Biochemist: The nanobody covers a largely hydrophobic patch of helix, strand and loop, edged with acidic side chains, on a Burkholderiaceae RNA pyrophosphohydrolase.

Target: MKERATVLCVRDNRILLVARLRSRWALPGGRIRRGEAPHEAALRELEEETTLTATELTYLFQFSGFNTQHYAFFAEVVHQSIAQPSNEIARCKWFAPVKIGTLSTSVPTREIVELFFQHVAAVELGGLRRMSEQVVDVAP

Starting nanobody: QLQLVESGGGLVQAGGSMRLSCAASRNLDSFVVGWHRQAPGKQRELVAKILAGTTHYADSVKGRFTISRDNTKNTVYLQMNSLKVEDTAVYYCAALRLASLRLYWGQGTQVTVSS

Co-folded model of the target and the binder:
């Protein structure tokens, strides 16, 4: 089973997606290298694909796709930084969440975004449960 | 550090409207932001929350209250319409920083609905 790190960034009510030339939109991310921790892959892939550097990174959950395990992370980036397509990426764009459901996206991307907002929707502000301790189908 | 300052509370007649504001000391892009309220003798309860334009409301306020945000002003609003006496409470702004899971609270603003 392949392992991938996948990164969610939110800015100005939008989520960052990337696309290779003539490809579906996907969350930034890629294969975790041998001897690399999932969080290291998340930082590396974000920078390689978008030139963005995360100022903070938090593990969210795991998602099992077809023959692939995704480690999903939330990243903060410098407020004024500009995502620029880099490496194999031809496009970077920030999309409103409502629009993502209508985009041509990879299946893992659509499902990971849906899980992210379902998880956030279940979190009660005011100190009941921490986000990482909500009902999730992902092991620590 | 994040500071949250609520404003806009006061006295209003039942059936009236009021808009609360929560001014933040920094950008809230990576935060889940919400309003809670605490009525006399009751526990604090969630009223509404917002992340990236996605909103959620308590059943008791659906259709009457609207949460929104203006990222250019680092401000989150709660528009309250068709107010009822049972909406009387101290309203608190709260923000959860997703990248650290830290929770921040404002000091609260009183809303009093008279019949």
């Amino acid at each position: 089973m392949k392992e991938r790190a996948t990164v969610l960034c939110v800015r100005d009510n939008r989520i960052l997606l990337v696309a290779r030339l003539r490809s579906r939109w996907a969350l930034p991310g890629g294969r975790i290298r041998r001897g690399e921790a999932p969080h290291e892959a998340a930082l590396r892939e974000l920078e390689e694909e978008t030139t963005l550097t995360a100022t903070e990174l938090t593990y969210l959950f795991q998602f099992s796709g077809f023959n692939t395990q995704h480690y999903a992370f939330f990243a903060e980036v410098v407020h004024q930084s500009i995502a620029q397509p880099s490496n194999e990426i031809a496009r970077c764009k920030w999309f409103a969440p409502v629009k993502i459901g209508t985009l041509s996206t990879s299946v893992p991307t659509r499902e990971i975004v849906e899980l992210f907002f379902q998880h956030v929707a279940a979190v009660e502000l005011g100190g009941l449960r921490r986000m990482s301790e909500q009902v999730v189908d992902v092991a620590p | 550090q994040l500071q949250l300052v609520e404003s806009g509370g006061g006295l209003v007649q039942a059936g009236g409207s009021m808009r609360l504001s929560c001014a933040a000391s920094r950008n809230l892009d990576s935060f889940v932001v919400g309003w809670h309220r605490q009525a006399p003798g009751k526990q604090r309860e969630l009223v509404a929350k917002i992340l990236a334009g996605t909103t959620h409301y308590a059943d008791s306020v659906k259709g009457r209250f609207t949460i929104s945000r203006d990222n250019t002003k680092n401000t989150v609003y709660l528009q309250m319409n068709s107010l009822k006496v049972e909406d009387t409470a101290v309203y608190y702004c709260a923000a959860l920083r997703l990248a650290s899971l830290r929770l921040y609270w404002g000091q609260g603003t009183q809303v009093t609905v008279s019949s």

Structural biologist: Every structure and outcome here is a prediction, with no measured affinity behind it. Numbering is sequential, not an antibody scheme. Mutated residues are the nanobody's, and their contact partners are the target's.

Biochemist: In CDR2, K49 hydrogen-bonds to the target backbone at V120, A121 and V123, while G53 grazes N13. Is K49Y with G53A an improvement?

Structural biologist: No, it's a predicted step backward. No reliable pose emerges. Losing lysine's hydrogen bonds may be responsible, but this mutant can't separate the two mutations.

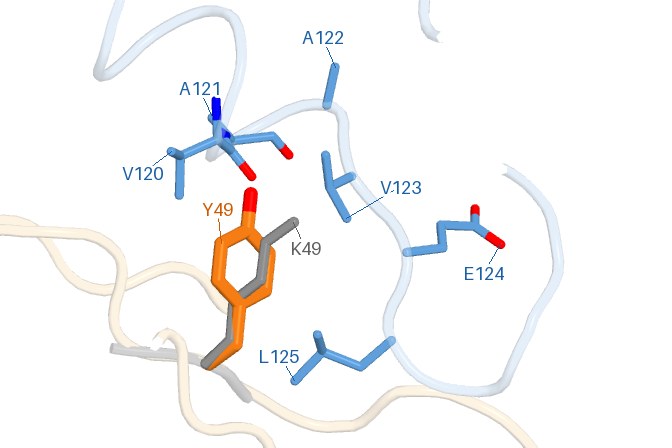
K49Y overlaid on the earlier pose, with the old side chain gray, the new one orange and target residues V120 to L125 blue. Only one of the repeated predictions is pictured each time, with dashes for its possible hydrogen bonds; the text follows the consensus of the predictions, so the two can differ.

Biochemist: T54, also in CDR2, rests against F117. Is T54K likely to make the nanobody stickier?

Structural biologist: Yes, it's predicted to be stickier, and becomes the baseline. K54 touches both F117 and P97, probably because its long aliphatic stem can span the two rings.

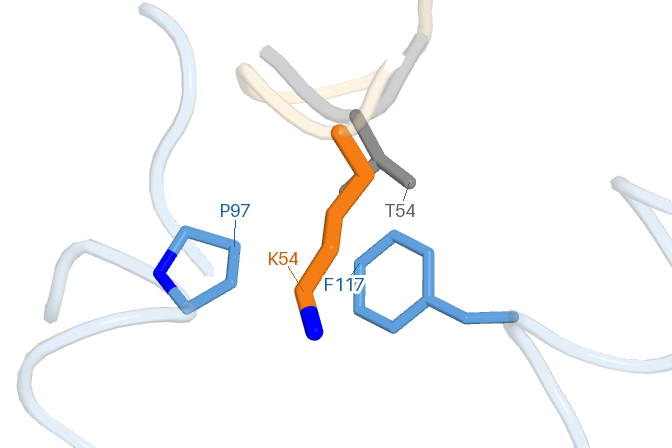
T54K beside target P97 and F117.

Biochemist: From that position against P97 and F117, does K54W improve recognition?

Structural biologist: No, modelled recognition worsens. Tryptophan keeps F117 but trades P97 for V120 and A121. A flexible chain may fit here better than a broad ring.

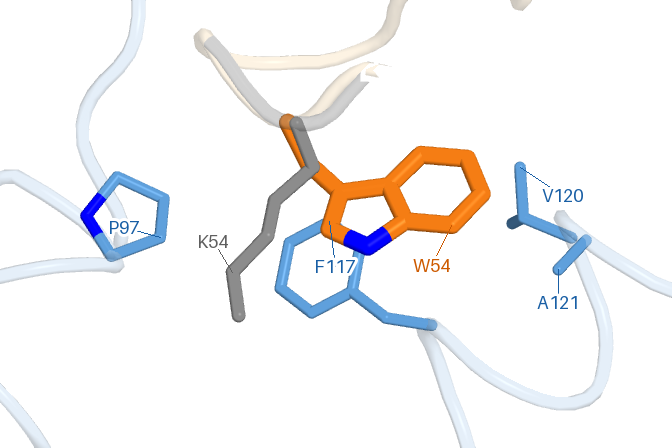
K54W with target P97, F117, V120 and A121.

Biochemist: Would K49I, replacing the lysine with those three backbone partners, mature affinity?

Structural biologist: No, it erodes predicted affinity. I49 meets E124, the pose shifts, and nanobody V32, H36 and L96 lose target L125. Isoleucine's side chain cannot donate hydrogen bonds, which likely removes an anchor.

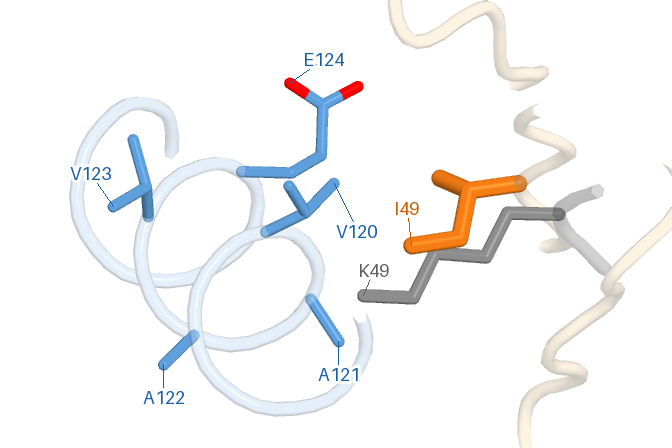
K49I near target V120 to E124.

Biochemist: Is K49Y alone, at the same backbone contact, an improvement over the baseline?

Structural biologist: No, it's a large computed step backward, with no dependable pose. Tyrosine's hydroxyl presumably can't replace an ammonium group serving several carbonyls at once.

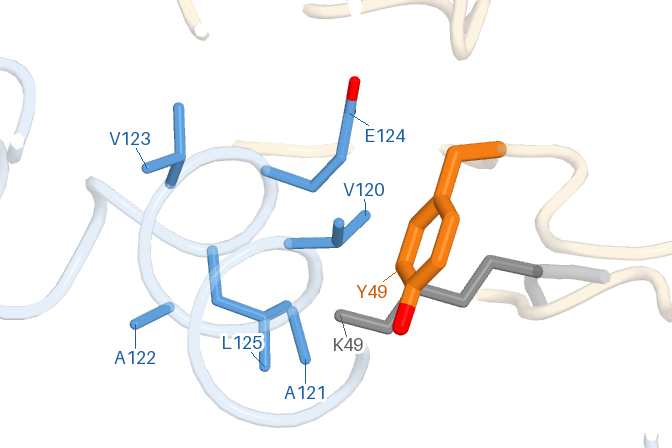
K49Y near target V120 to L125.

Biochemist: CDR2's A52 sits against N13, P97 and F117, and CDR3's L101 brushes T58 and L128. Is A52T with L101G likely to be stickier?

Structural biologist: No, it's expected to be less sticky. T52 adds V10, while G101 has no persistent contact. Threonine might crowd its niche, or glycine might loosen CDR3.

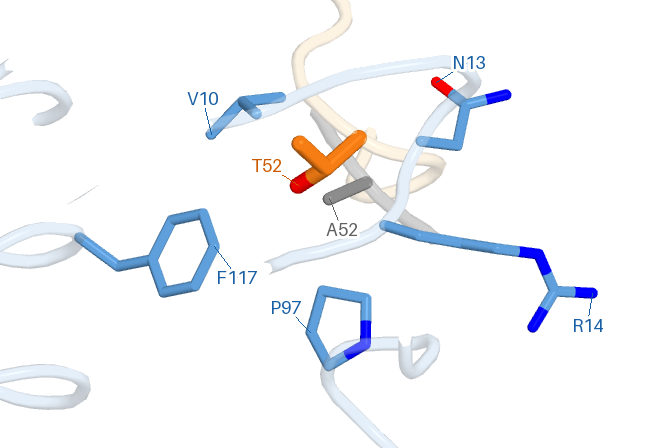
A52T among target V10, N13, P97 and F117.

Biochemist: L51 in CDR2 lies on F116, F117 and V120. Does L51F improve recognition?

Structural biologist: Yes, predicted recognition improves, giving a new baseline. F51 keeps those partners and adds V10, so the ring plausibly fills this aromatic patch better. Contacts elsewhere rearrange, and nanobody K49 loses its hydrogen bond to V120.

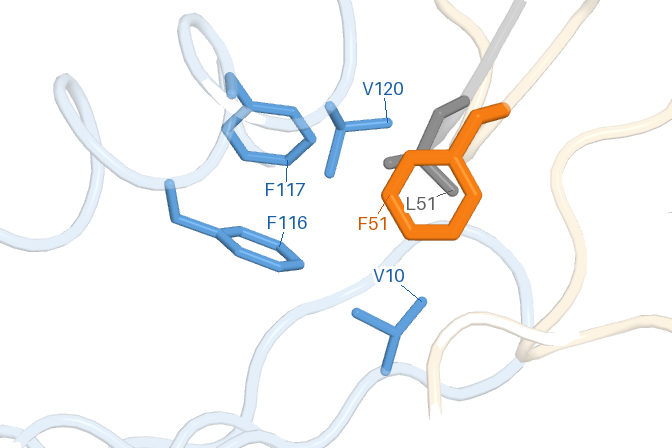
L51F with target V10, F116, F117 and V120.

Biochemist: K49 now bonds to the A121 and V123 backbone and touches L125, while CDR3's L96 touches V123. Would K49L with L96Y mature affinity?

Structural biologist: No, computed affinity erodes sharply. The pose shifts, with L49 on E124 and Y96 on V123 and L128. Lost hydrogen bonds would fit the other K49 replacements, though L96Y may contribute.

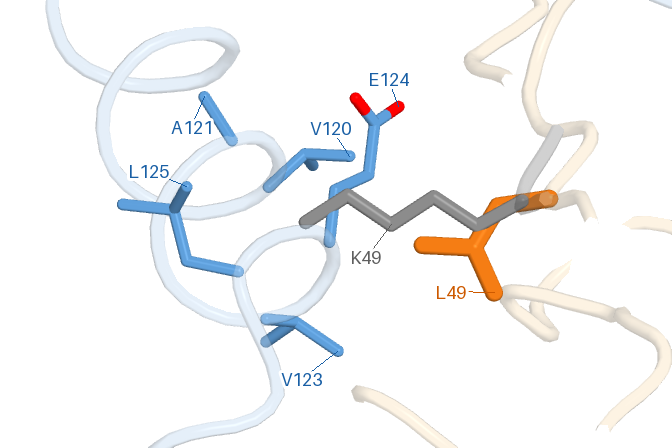
K49L beside target V120, A121 and V123 to L125.

Biochemist: CDR2's H56 currently has no stable contact, and CDR3's L103 touches L128. Is H56F with L103T an improvement?

Structural biologist: Yes, a predicted improvement, and both carry forward. F56 lies on V120 and A121, T103 meets L125, and nanobody K49 regains its V120 bond. Either added hydrophobic contact or a smaller residue beside the target loop could help.

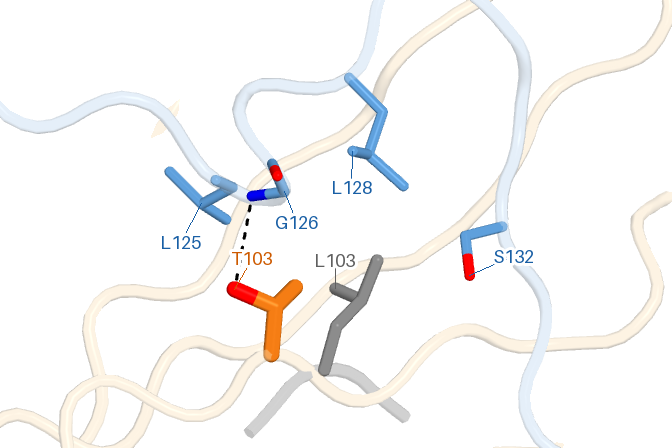
L103T with target L125, G126, L128 and S132.

Biochemist: S30 in CDR1 touches F74 and E76. Is S30N likely to be stickier?

Structural biologist: No, modelled binding is about unchanged, so serine stays. Asparagine has the same partners, suggesting either small polar residue will do.

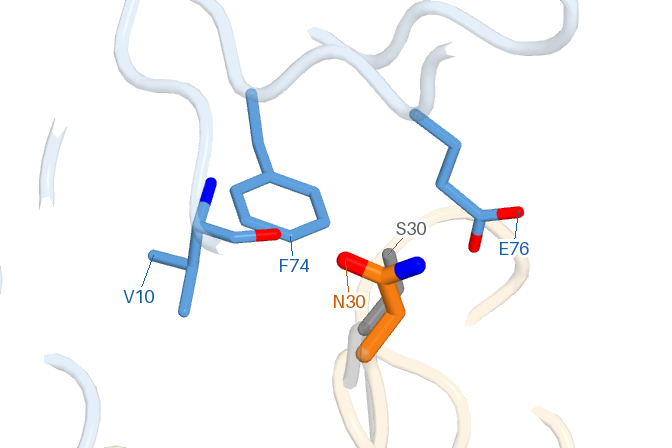
S30N near target V10, F74 and E76.

Biochemist: CDR1's V32 contacts V123 and L125. Does V32I improve recognition?

Structural biologist: No, predicted recognition is essentially unaffected, and the baseline stands. I32 touches V120 and V123, while nanobody L96 loses V123. The extra carbon seems only to redistribute contacts.

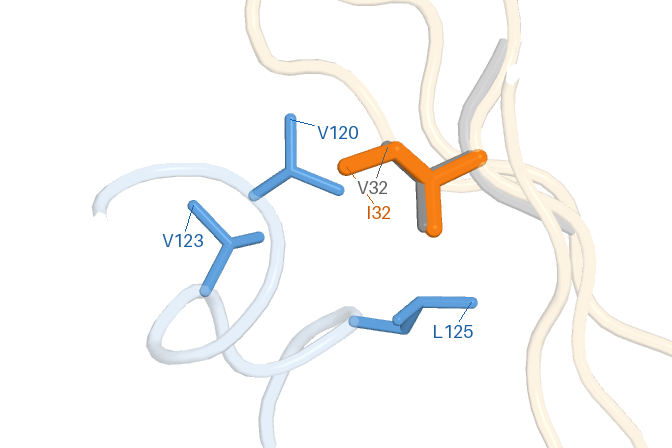
V32I with target V120, V123 and L125.

Biochemist: G34 in CDR1 just reaches L125. Would G34Y mature affinity?

Structural biologist: No, it erodes predicted affinity. Y34 hydrogen-bonds to E124, but the pose shifts. Nanobody K49 swaps its V120 and A121 bonds for an E124 salt bridge, and framework H36 loses L125. The ring's bulk probably displaces the target loop.

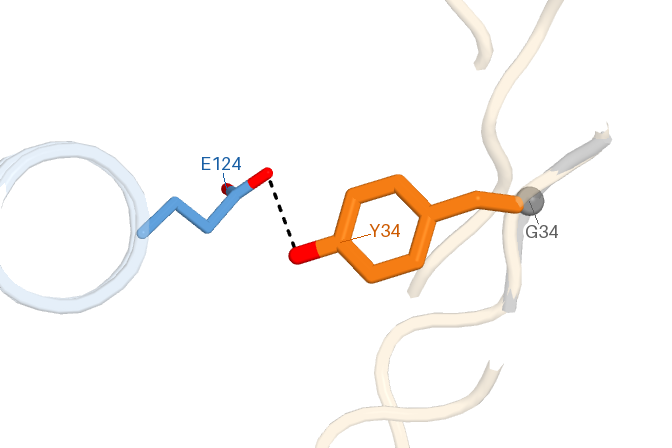
G34Y beside target E124, with the earlier nanobody overlaid on the new pose.

Biochemist: V32 still touches V123 and L125, and CDR3's A99 touches E76. Is V32I with A99V an improvement?

Structural biologist: Yes, a computed improvement, and both join the baseline. I32 again meets V120 and V123, while V99 spans E56, T58, F74 and E76, although nanobody R97 loses its E56 salt bridge. Since V32I alone is neutral, valine's broader coverage of the strands likely supplies the gain.

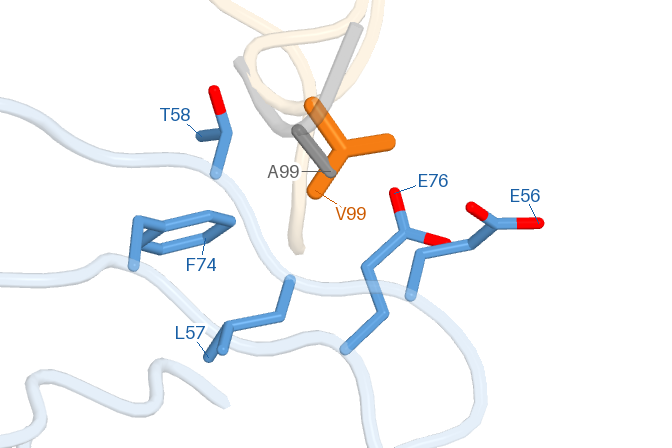
A99V with target E56, T58, F74 and E76.

Biochemist: Nanobody F56 rests on V120 and A121. Is the reversion F56H likely to be stickier?

Structural biologist: No, expected binding is about the same, so F56 stays. Histidine makes no lasting contact, and nanobody K49 loses its V120 bond. The ring appears dispensable, which points to L103T as the source of that pair's earlier gain.

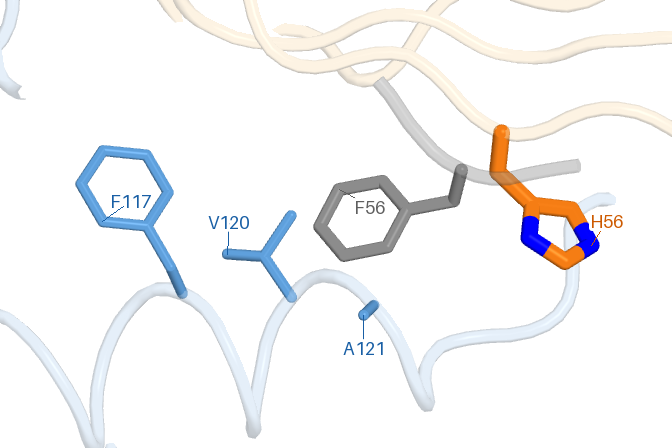
F56H near target F117, V120 and A121.

Biochemist: G53's backbone now hydrogen-bonds to N13. Does G53T improve recognition?

Structural biologist: No, modelled recognition worsens. T53 touches N13 without that bond, and nanobody A52 loses F117. This CDR2 turn may need backbone angles that only glycine adopts easily.

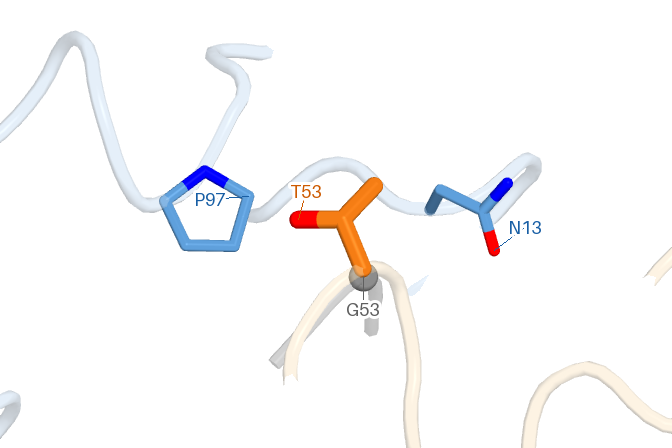
G53T beside target N13 and P97.

Biochemist: Which design is best overall?

Structural biologist: The one carrying V32I, L51F, T54K, H56F, A99V and L103T. It has a confidently modelled interface and is predicted to bind far better than the start.

Final nanobody: QLQLVESGGGLVQAGGSMRLSCAASRNLDSFIVGWHRQAPGKQRELVAKIFAGKTFYADSVKGRFTISRDNTKNTVYLQMNSLKVEDTAVYYCAALRLVSLRTYWGQGTQVTVSS

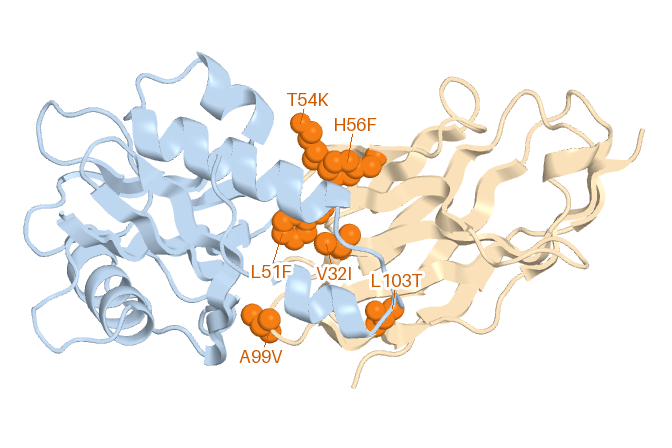
The final complex, with the target pale blue, the nanobody pale orange and the mutated side chains as orange spheres.

Biochemist: So what does this target want from a binder?

Structural biologist: The predictions favor lysine at nanobody position 49, bonding to the target backbone at V120, A121 and V123, where a helix ends. They favor phenylalanine at 51 against the F116 and F117 patch, a long flexible lysine at 54 on F117, valine at 99 over the strands, and probably a small polar threonine at 103, which in the final model bonds to the G126 backbone. Nanobody H36, A94 and L96 surround target L125, while R97 pairs with target E76. Positions 30, 32 and 56 tolerate the swaps tried.

They disfavor replacing K49 with hydrophobic or aromatic residues, putting tryptophan at 54, and adding bulk at G34 or G53. New contacts don't seem to pay when they cost the hydrogen bonds that hold the pose.